# Designing a minibinder for UPF0102 protein EAX62_08710

The target is UPF0102 protein EAX62_08710, from Propionibacteriaceae.

Target sequence: MAINQRAAALGVHGEDIAAAHLETLGWRIIERNWRCPAGELDIIAWDEAARAIVFVEVKSRSSTAFGDPLEAITWRKQAKLRELATLWLRVTTPRVRNIRLDAMGVLLPRGGQPEVTHVRGIGA

Starting binder: MLSPVEILRNALIRWYRRQVRNYKRIRADPDNPLAALLTPESDEELEERMADILQEMLAIIEEQQ

Modelled complex:
């Protein structure tokens, strides 16, 4: 398996874990891996309690040796996520009043349980 | 060879067609929570709205030449 394939498999596994975590919160998945020419949104979900559409950026790591997964979500990445979310909202025109950007870090240690960190309202 | 503008224009058209298909699929799926959040539209109204968005995005690309 090529290195690029292993990294992609880690990201797919981490995103699956993130989606499952959101469902345990009572959220529902609207869409995953929404793409446009300018980029991609990882998970778009419905937070029923907040009555909000939430755009969730997912970052995965196999260990903390390379830092906390959420440290990879820079100011520039947050600005890009807002730009992409705005385009999705223009295309979809949902009847909602509440929009939020969230981040999820997924730590996938080889010999242990996955660890999920969920930060609500990044850059708010 | 295609120019950068032509490449981006073609990508936007493909993306637009995908969005129309995806929207219709989501609208018809009662298990997708977005279906209940959408304003009812005929297929013609949807395609017209999406075409307006595409046309606006194409105009921006042509402006940057």
């Amino acid at each position: 398996m090529a290195i690029n394939q292993r990294a992609a498999a880690l990201g797919v596994h981490g995103e699956d874990i993130a989606a499952a975590h959101l469902e345990t919160l009572g959220w529902r998945i609207i869409e995953r891996n929404w793409r446009c020419p300018a980029g991609e949104l990882d998970i778009i979900a419905w937070d029923e309690a907040a009555r909000a559409i939430v755009f969730v950026e997912v970052k995965s790591r196999s260990s903390t040796a390379f830092g906390d997964p959420l440290e990879a979500i820079t100011w520039r990445k947050q600005a890009k996520l807002r730009e992409l979310a705005t385009l999705w909202l223009r295309v979809t025109t949902p009847r909602v009043r509440n929009i939020r950007l969230d981040a999820m870090g997924v730590l996938l240690p080889r010999g242990g349980q996955p660890e999920v960190t969920h930060v609500r309202g990044i850059g708010a | 060879m295609l120019s950068p503008v032509e490449i981006l224009r073609n990508a936007l058209i493909r993306w637009y067609r995908r969005q129309v298909r995806n929207y219709k699929r989501i609208r018809a799926d009662p298990d997708n929570p977005l279906a209940a959040l959408l304003t009812p539209e005929s297929d013609e109204e949807l395609e017209e709205r999406m075409a307006d968005i595409l046309q606006e995005m194409l105009a921006i690309i042509e402006e940057q030449q």

Every structure and outcome here is a computational prediction rather than a laboratory measurement.

## Round 1: Y23M

Q: Is Y23M likely to improve, impair or maintain binding?

A: It is predicted to improve binding, and the variant becomes the incumbent, the design that further substitutions build on. In the binder's first helix, Y23 rests against target T92, whereas methionine reaches both V91 and T92. A flexible, nonpolar side chain may fit this target helix better than a rigid ring, even though binder M57 loses touch with target L87.

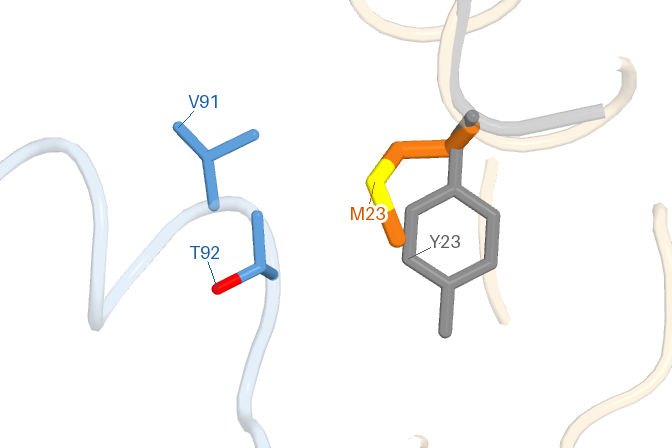
Y23M beside target V91 and T92, with the old side chain in gray, the new one in orange and target residues in blue. Here and below, any dashes link polar atoms that lie close in one sampled model; the text counts only contacts that most of the models share.

## Round 2: L12P+N22K

Q: Where does L12P+N22K land relative to the incumbent?

A: Above it in the predictions, so both first-helix substitutions carry forward. Proline keeps leucine's contact with target P37. Lysine forms a salt bridge with target E31, where asparagine has no consistent partner, and binder M57 regains target L87. The new charge pair is a plausible explanation, but neither substitution is tested alone.

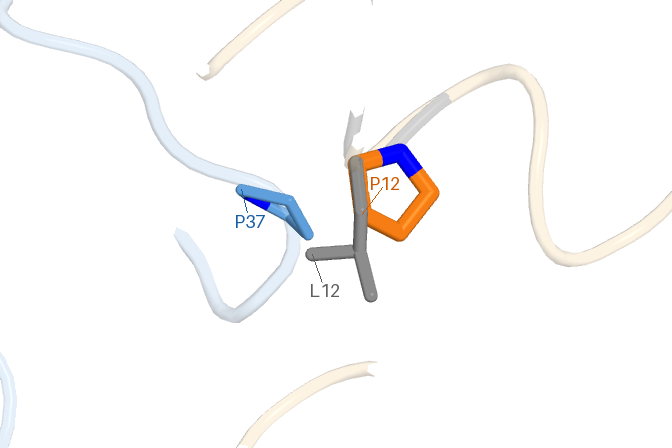
L12P next to target P37.

## Round 3: L34F+L37G

Q: True or false: L34F+L37G is predicted to bind less tightly than the incumbent?

A: True, and the incumbent stays. In the binder's second helix, F34 retains target I30 and W88 but loses T92. G37 keeps a backbone hydrogen bond to target R95 while giving up leucine's packing against W46, I53 and V96. Other contacts shift, including new hydrogen bonds from binder R27 to target T92 and T93, but the gains apparently cannot replace the lost packing.

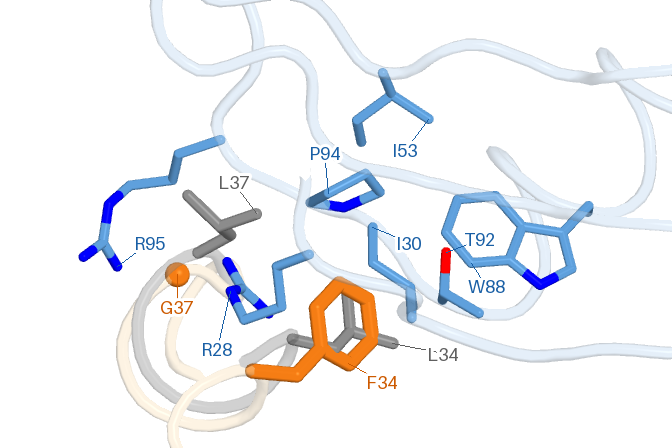
L34F+L37G among target R28, I30, I53, W88, T92, P94 and R95.

## Round 4: K22L+L38E

Q: Should we expect K22L+L38E to strengthen, weaken or preserve binding?

A: It is predicted to weaken binding, and neither substitution is kept. Leucine at binder position 22 cannot form the salt bridge to target E31. In the loop after the second helix, glutamate at 38 loses the packing against target T92 and a backbone hydrogen bond to R95. Either change could be responsible, and small contact gains at binder N32 and P33 do not rescue the pair.

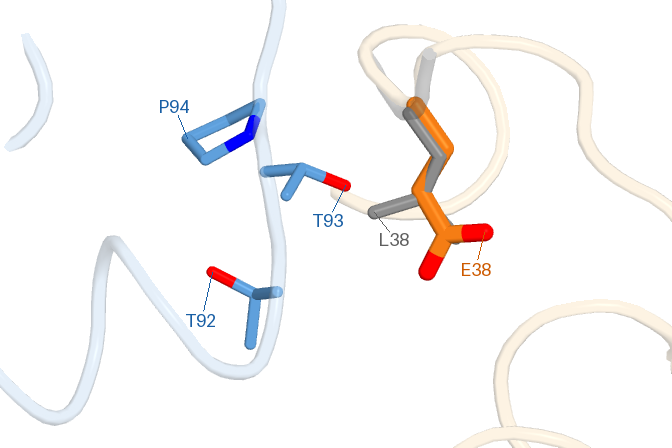
L38E with target T92, T93 and P94.

## Round 5: Q19M

Q: Where does Q19M place against the incumbent?

A: It is predicted to come out ahead, and it becomes the new incumbent. Glutamine in the binder's first helix makes a hydrogen bond to target W34. Methionine trades that bond for packing against both W34 and V91. This suggests that a spot bordered by an aromatic ring and a valine rewards nonpolar contact more than a polar link.

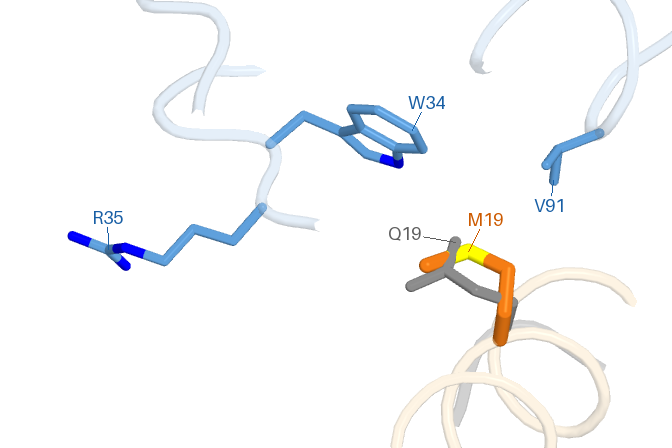
Q19M with target W34, R35 and V91.

## Round 6: R49Y

Q: True or false: R49Y loosens predicted binding compared with the incumbent?

A: True, by a wide margin, so it is dropped. From the binder's third helix, R49 hydrogen-bonds to the backbone of target R90 and V91 and lies against T93. With tyrosine, the binder cannot be placed reliably on the target, leaving no new contacts to interpret. Tyrosine probably cannot reproduce arginine's flexible reach and multiple hydrogen-bond donors.

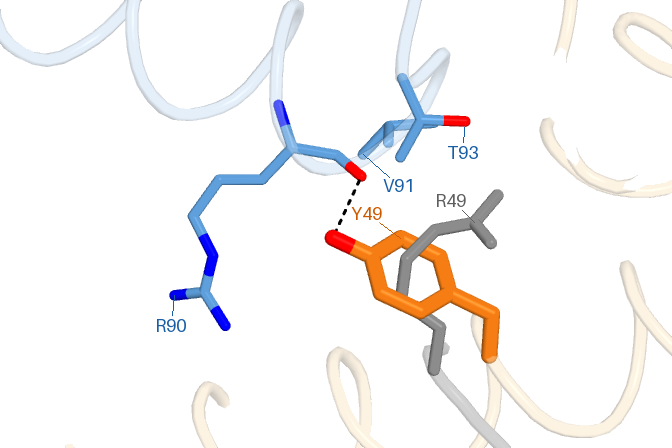
R49Y with target R90, V91 and T93.

## Round 7: M1S

Q: Is M1S expected to improve, impair or maintain binding?

A: Predicted binding holds about steady, and the incumbent keeps M1. This residue sits at the binder's N-terminal tip, where neither methionine nor serine has a lasting contact with the target. Shrinking it seems to leave the interface alone.

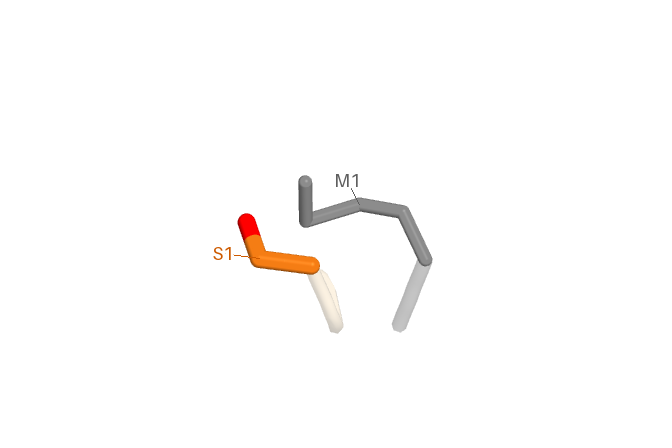
M1S, with the old binder overlaid on the new pose and no target residue close enough to draw.

## Round 8: V20I+I60E

Q: Where does V20I+I60E fall relative to the incumbent?

A: On par in the predictions, and the pair is not adopted. V20I slightly enlarges a side chain in the binder's first helix, while I60E adds a charge to the third. Neither position consistently engages the target before or after, which probably explains the tolerance.

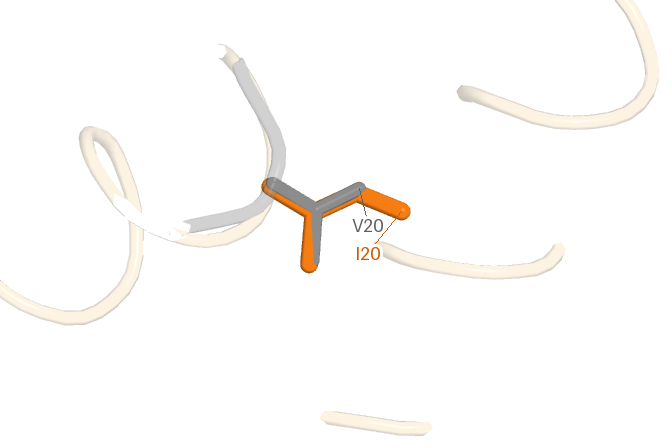
V20I, with no target residue near enough to show.

## Round 9: A28N

Q: True or false: A28N is modelled to bind less tightly than the incumbent?

A: False; predicted binding is roughly equal, so alanine stays. Position 28 lies late in the binder's first helix. Asparagine brings an amide capable of hydrogen bonding but, like alanine, finds no regular partner on the target.

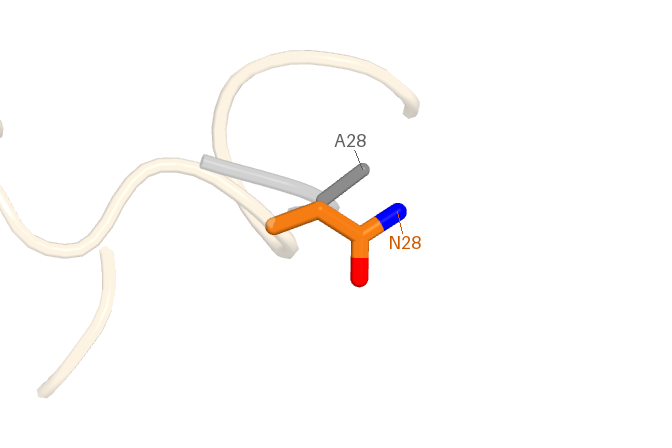
A28N, with no target residue within drawing range.

## Round 10: R49L

Q: Is R49L likely to help, hurt or maintain binding?

A: It is predicted to hurt binding severely and is discarded. Leucine's side chain cannot donate the hydrogen bonds that arginine makes to the backbone of target R90 and V91, and no dependable binding arrangement emerges. As with tyrosine, the loss of those bonds is a likely cause.

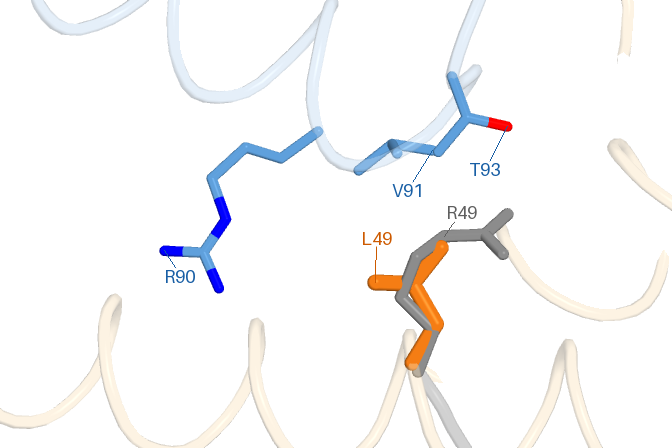
R49L alongside target R90, V91 and T93.

## Round 11: A11M+E56V

Q: Where does A11M+E56V stand against the incumbent?

A: Far below it in the predictions, so neither substitution survives. Binder position 11, in the first helix, only grazes target P37 as either alanine or methionine. In the third helix, E56V replaces a salt bridge to target R90 with glancing contact at L87 and R90. Binder W15, M19 and L37 also lose some packing. The missing charge pair is the leading suspect, although the two substitutions are not separated.

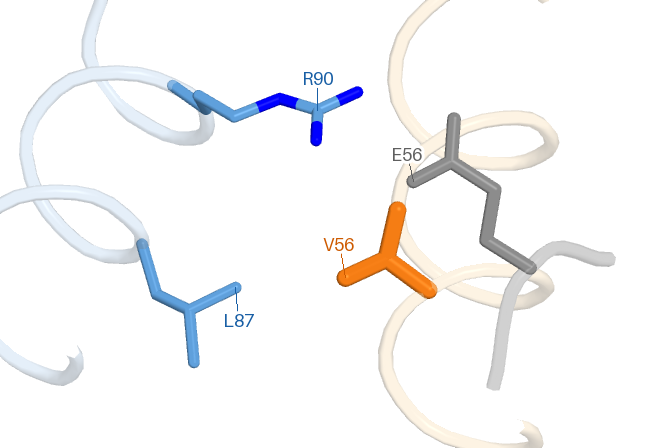
E56V near target L87 and R90.

## Round 12: M23I

Q: True or false: M23I is expected to grip the target less tightly than the incumbent does?

A: True, so methionine remains. Binder M23 spans target V91 and T92, while isoleucine touches only V91. Binder L37 also slips away from target I53. Tyrosine and isoleucine each reach just one of the two neighboring residues, which suggests that methionine's long, unbranched shape matters here as well as its hydrophobicity.

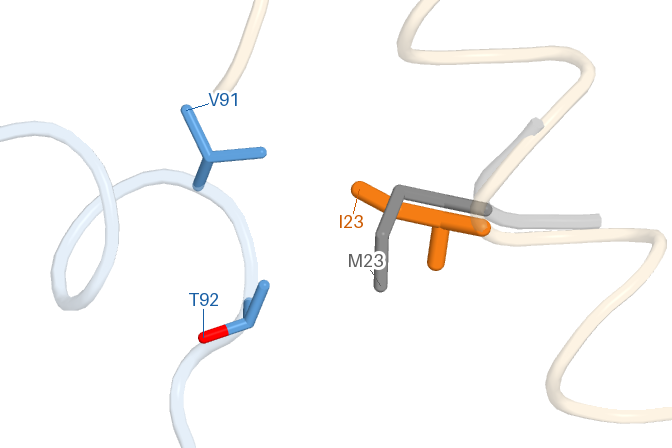
M23I beside target V91 and T92.

## Round 13: D31E

Q: Should D31E improve, impair or maintain binding?

A: It is predicted to maintain binding and is not carried forward. In the loop between the binder's first two helices, D31 only brushes target R28. Glutamate keeps the negative charge and adds length, yet settles on no target partner. There appears to be little interaction to lose.

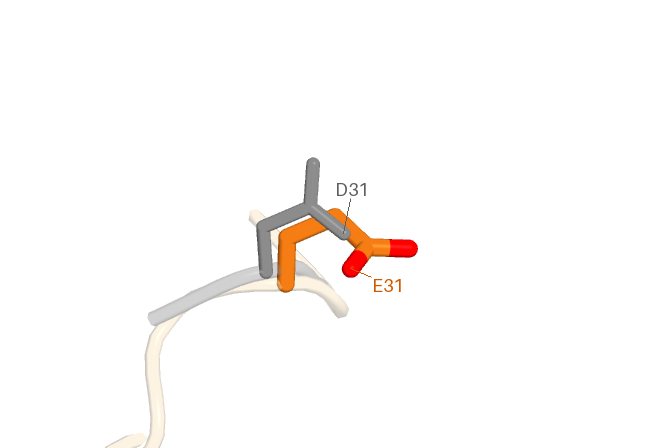
D31E, with no target residue close enough to appear.

## Round 14: R49M

Q: Where does R49M land compared with the incumbent?

A: Far below it by prediction, and arginine stays. Methionine is long and flexible, but its side chain cannot donate hydrogen bonds to the backbone of target R90 and V91, and the binder's placement again becomes uncertain. Together with tyrosine and leucine, it points to arginine's charged guanidinium tip as the feature this site needs.

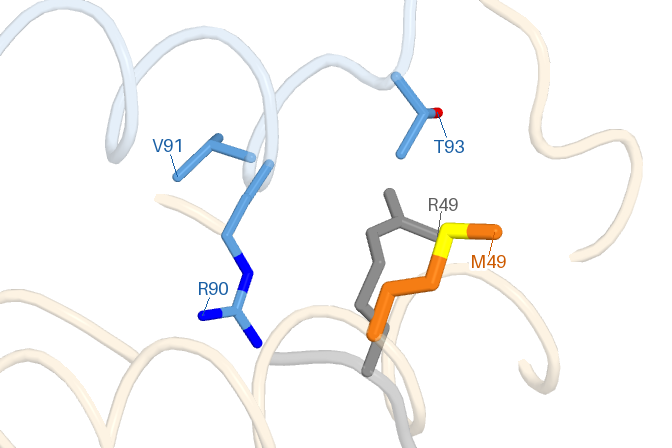
R49M with target R90, V91 and T93.

## Round 15: D31S

Q: True or false: D31S has weaker predicted binding than the incumbent?

A: False; the two are computed to be about equal, and the incumbent is unchanged. Serine in this binder loop makes only marginal contact with target R28, just as aspartate does. Since glutamate and neutral serine both perform like aspartate, the negative charge seems to contribute little.

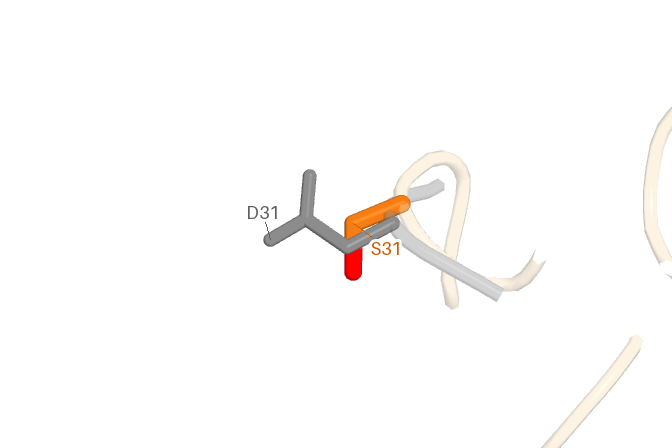
D31S, with no target residue near enough to be drawn.

## Round 16: L37G

Q: Is L37G on its own likely to improve, impair or maintain binding?

A: It is predicted to impair binding greatly and is rejected. Glycine preserves the backbone hydrogen bond to target R95 but has no side chain to set against W46 and I53, and it may also loosen the binder's second helix. Binder W15, P33 and L34 lose contacts, while M57 and I61 gain some around target C36 to A38. The drop is larger than in round 3, but the incumbent has since acquired Q19M, so the difference cannot be assigned to L34F.

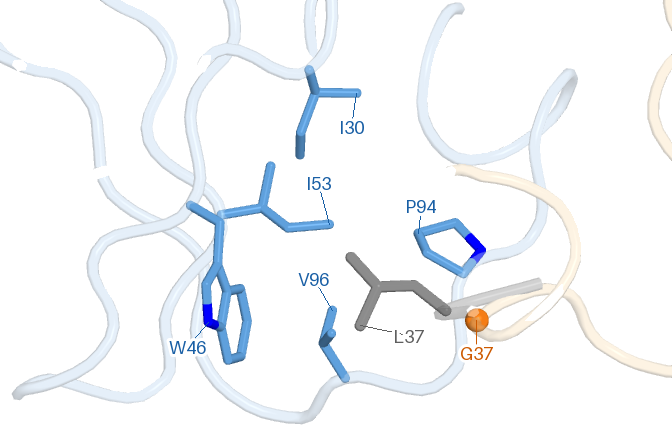
L37G among target I30, W46, I53, P94 and V96.

## What this target wants from a binder

The best design carries L12P+Q19M+N22K+Y23M and is predicted to bind far better than the starting binder, with a confidently modelled interface.

Final binder: MLSPVEILRNAPIRWYRRMVRKMKRIRADPDNPLAALLTPESDEELEERMADILQEMLAIIEEQQ

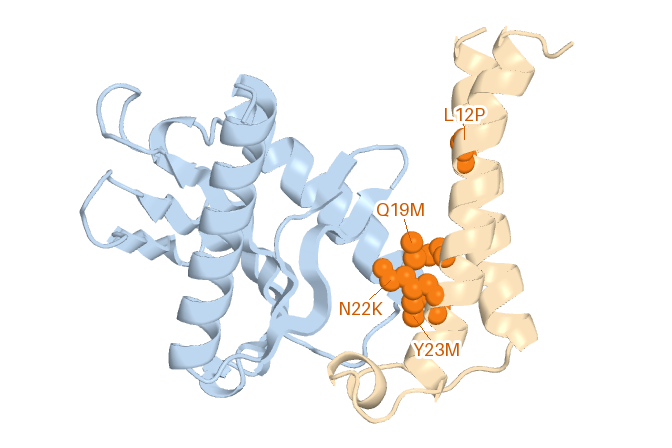
The whole final complex, with the target in pale blue, the binder in pale orange and side chains that differ from the start as orange spheres.

The predictions favor nonpolar packing around target W34, V91 and T92. Methionine suits binder positions 19 and 23, outperforming glutamine at the first and tyrosine or isoleucine at the second. They also favor leucine at binder position 37, against target W46 and I53. Binder W15, M50, I53 and M57 add further packing, though none is tested by substitution, and the packing residues P12, L34 and L38 are examined only in pairs.

Among polar contacts, the clearest preference is for arginine at binder position 49, hydrogen-bonded to the backbone of target R90 and V91. Salt bridges from binder K22 to target E31 and from binder E56 to target R90 also look worth keeping, with the caution that this evidence comes from paired substitutions.

The predictions argue against replacing binder R49 with an aromatic or nonpolar residue, cutting L37 down to glycine and, more tentatively, making the salt-bridge positions hydrophobic or position 38 acidic. Binder positions 1, 20, 28, 31 and 60 tolerate the substitutions tried but show no predicted gain from them.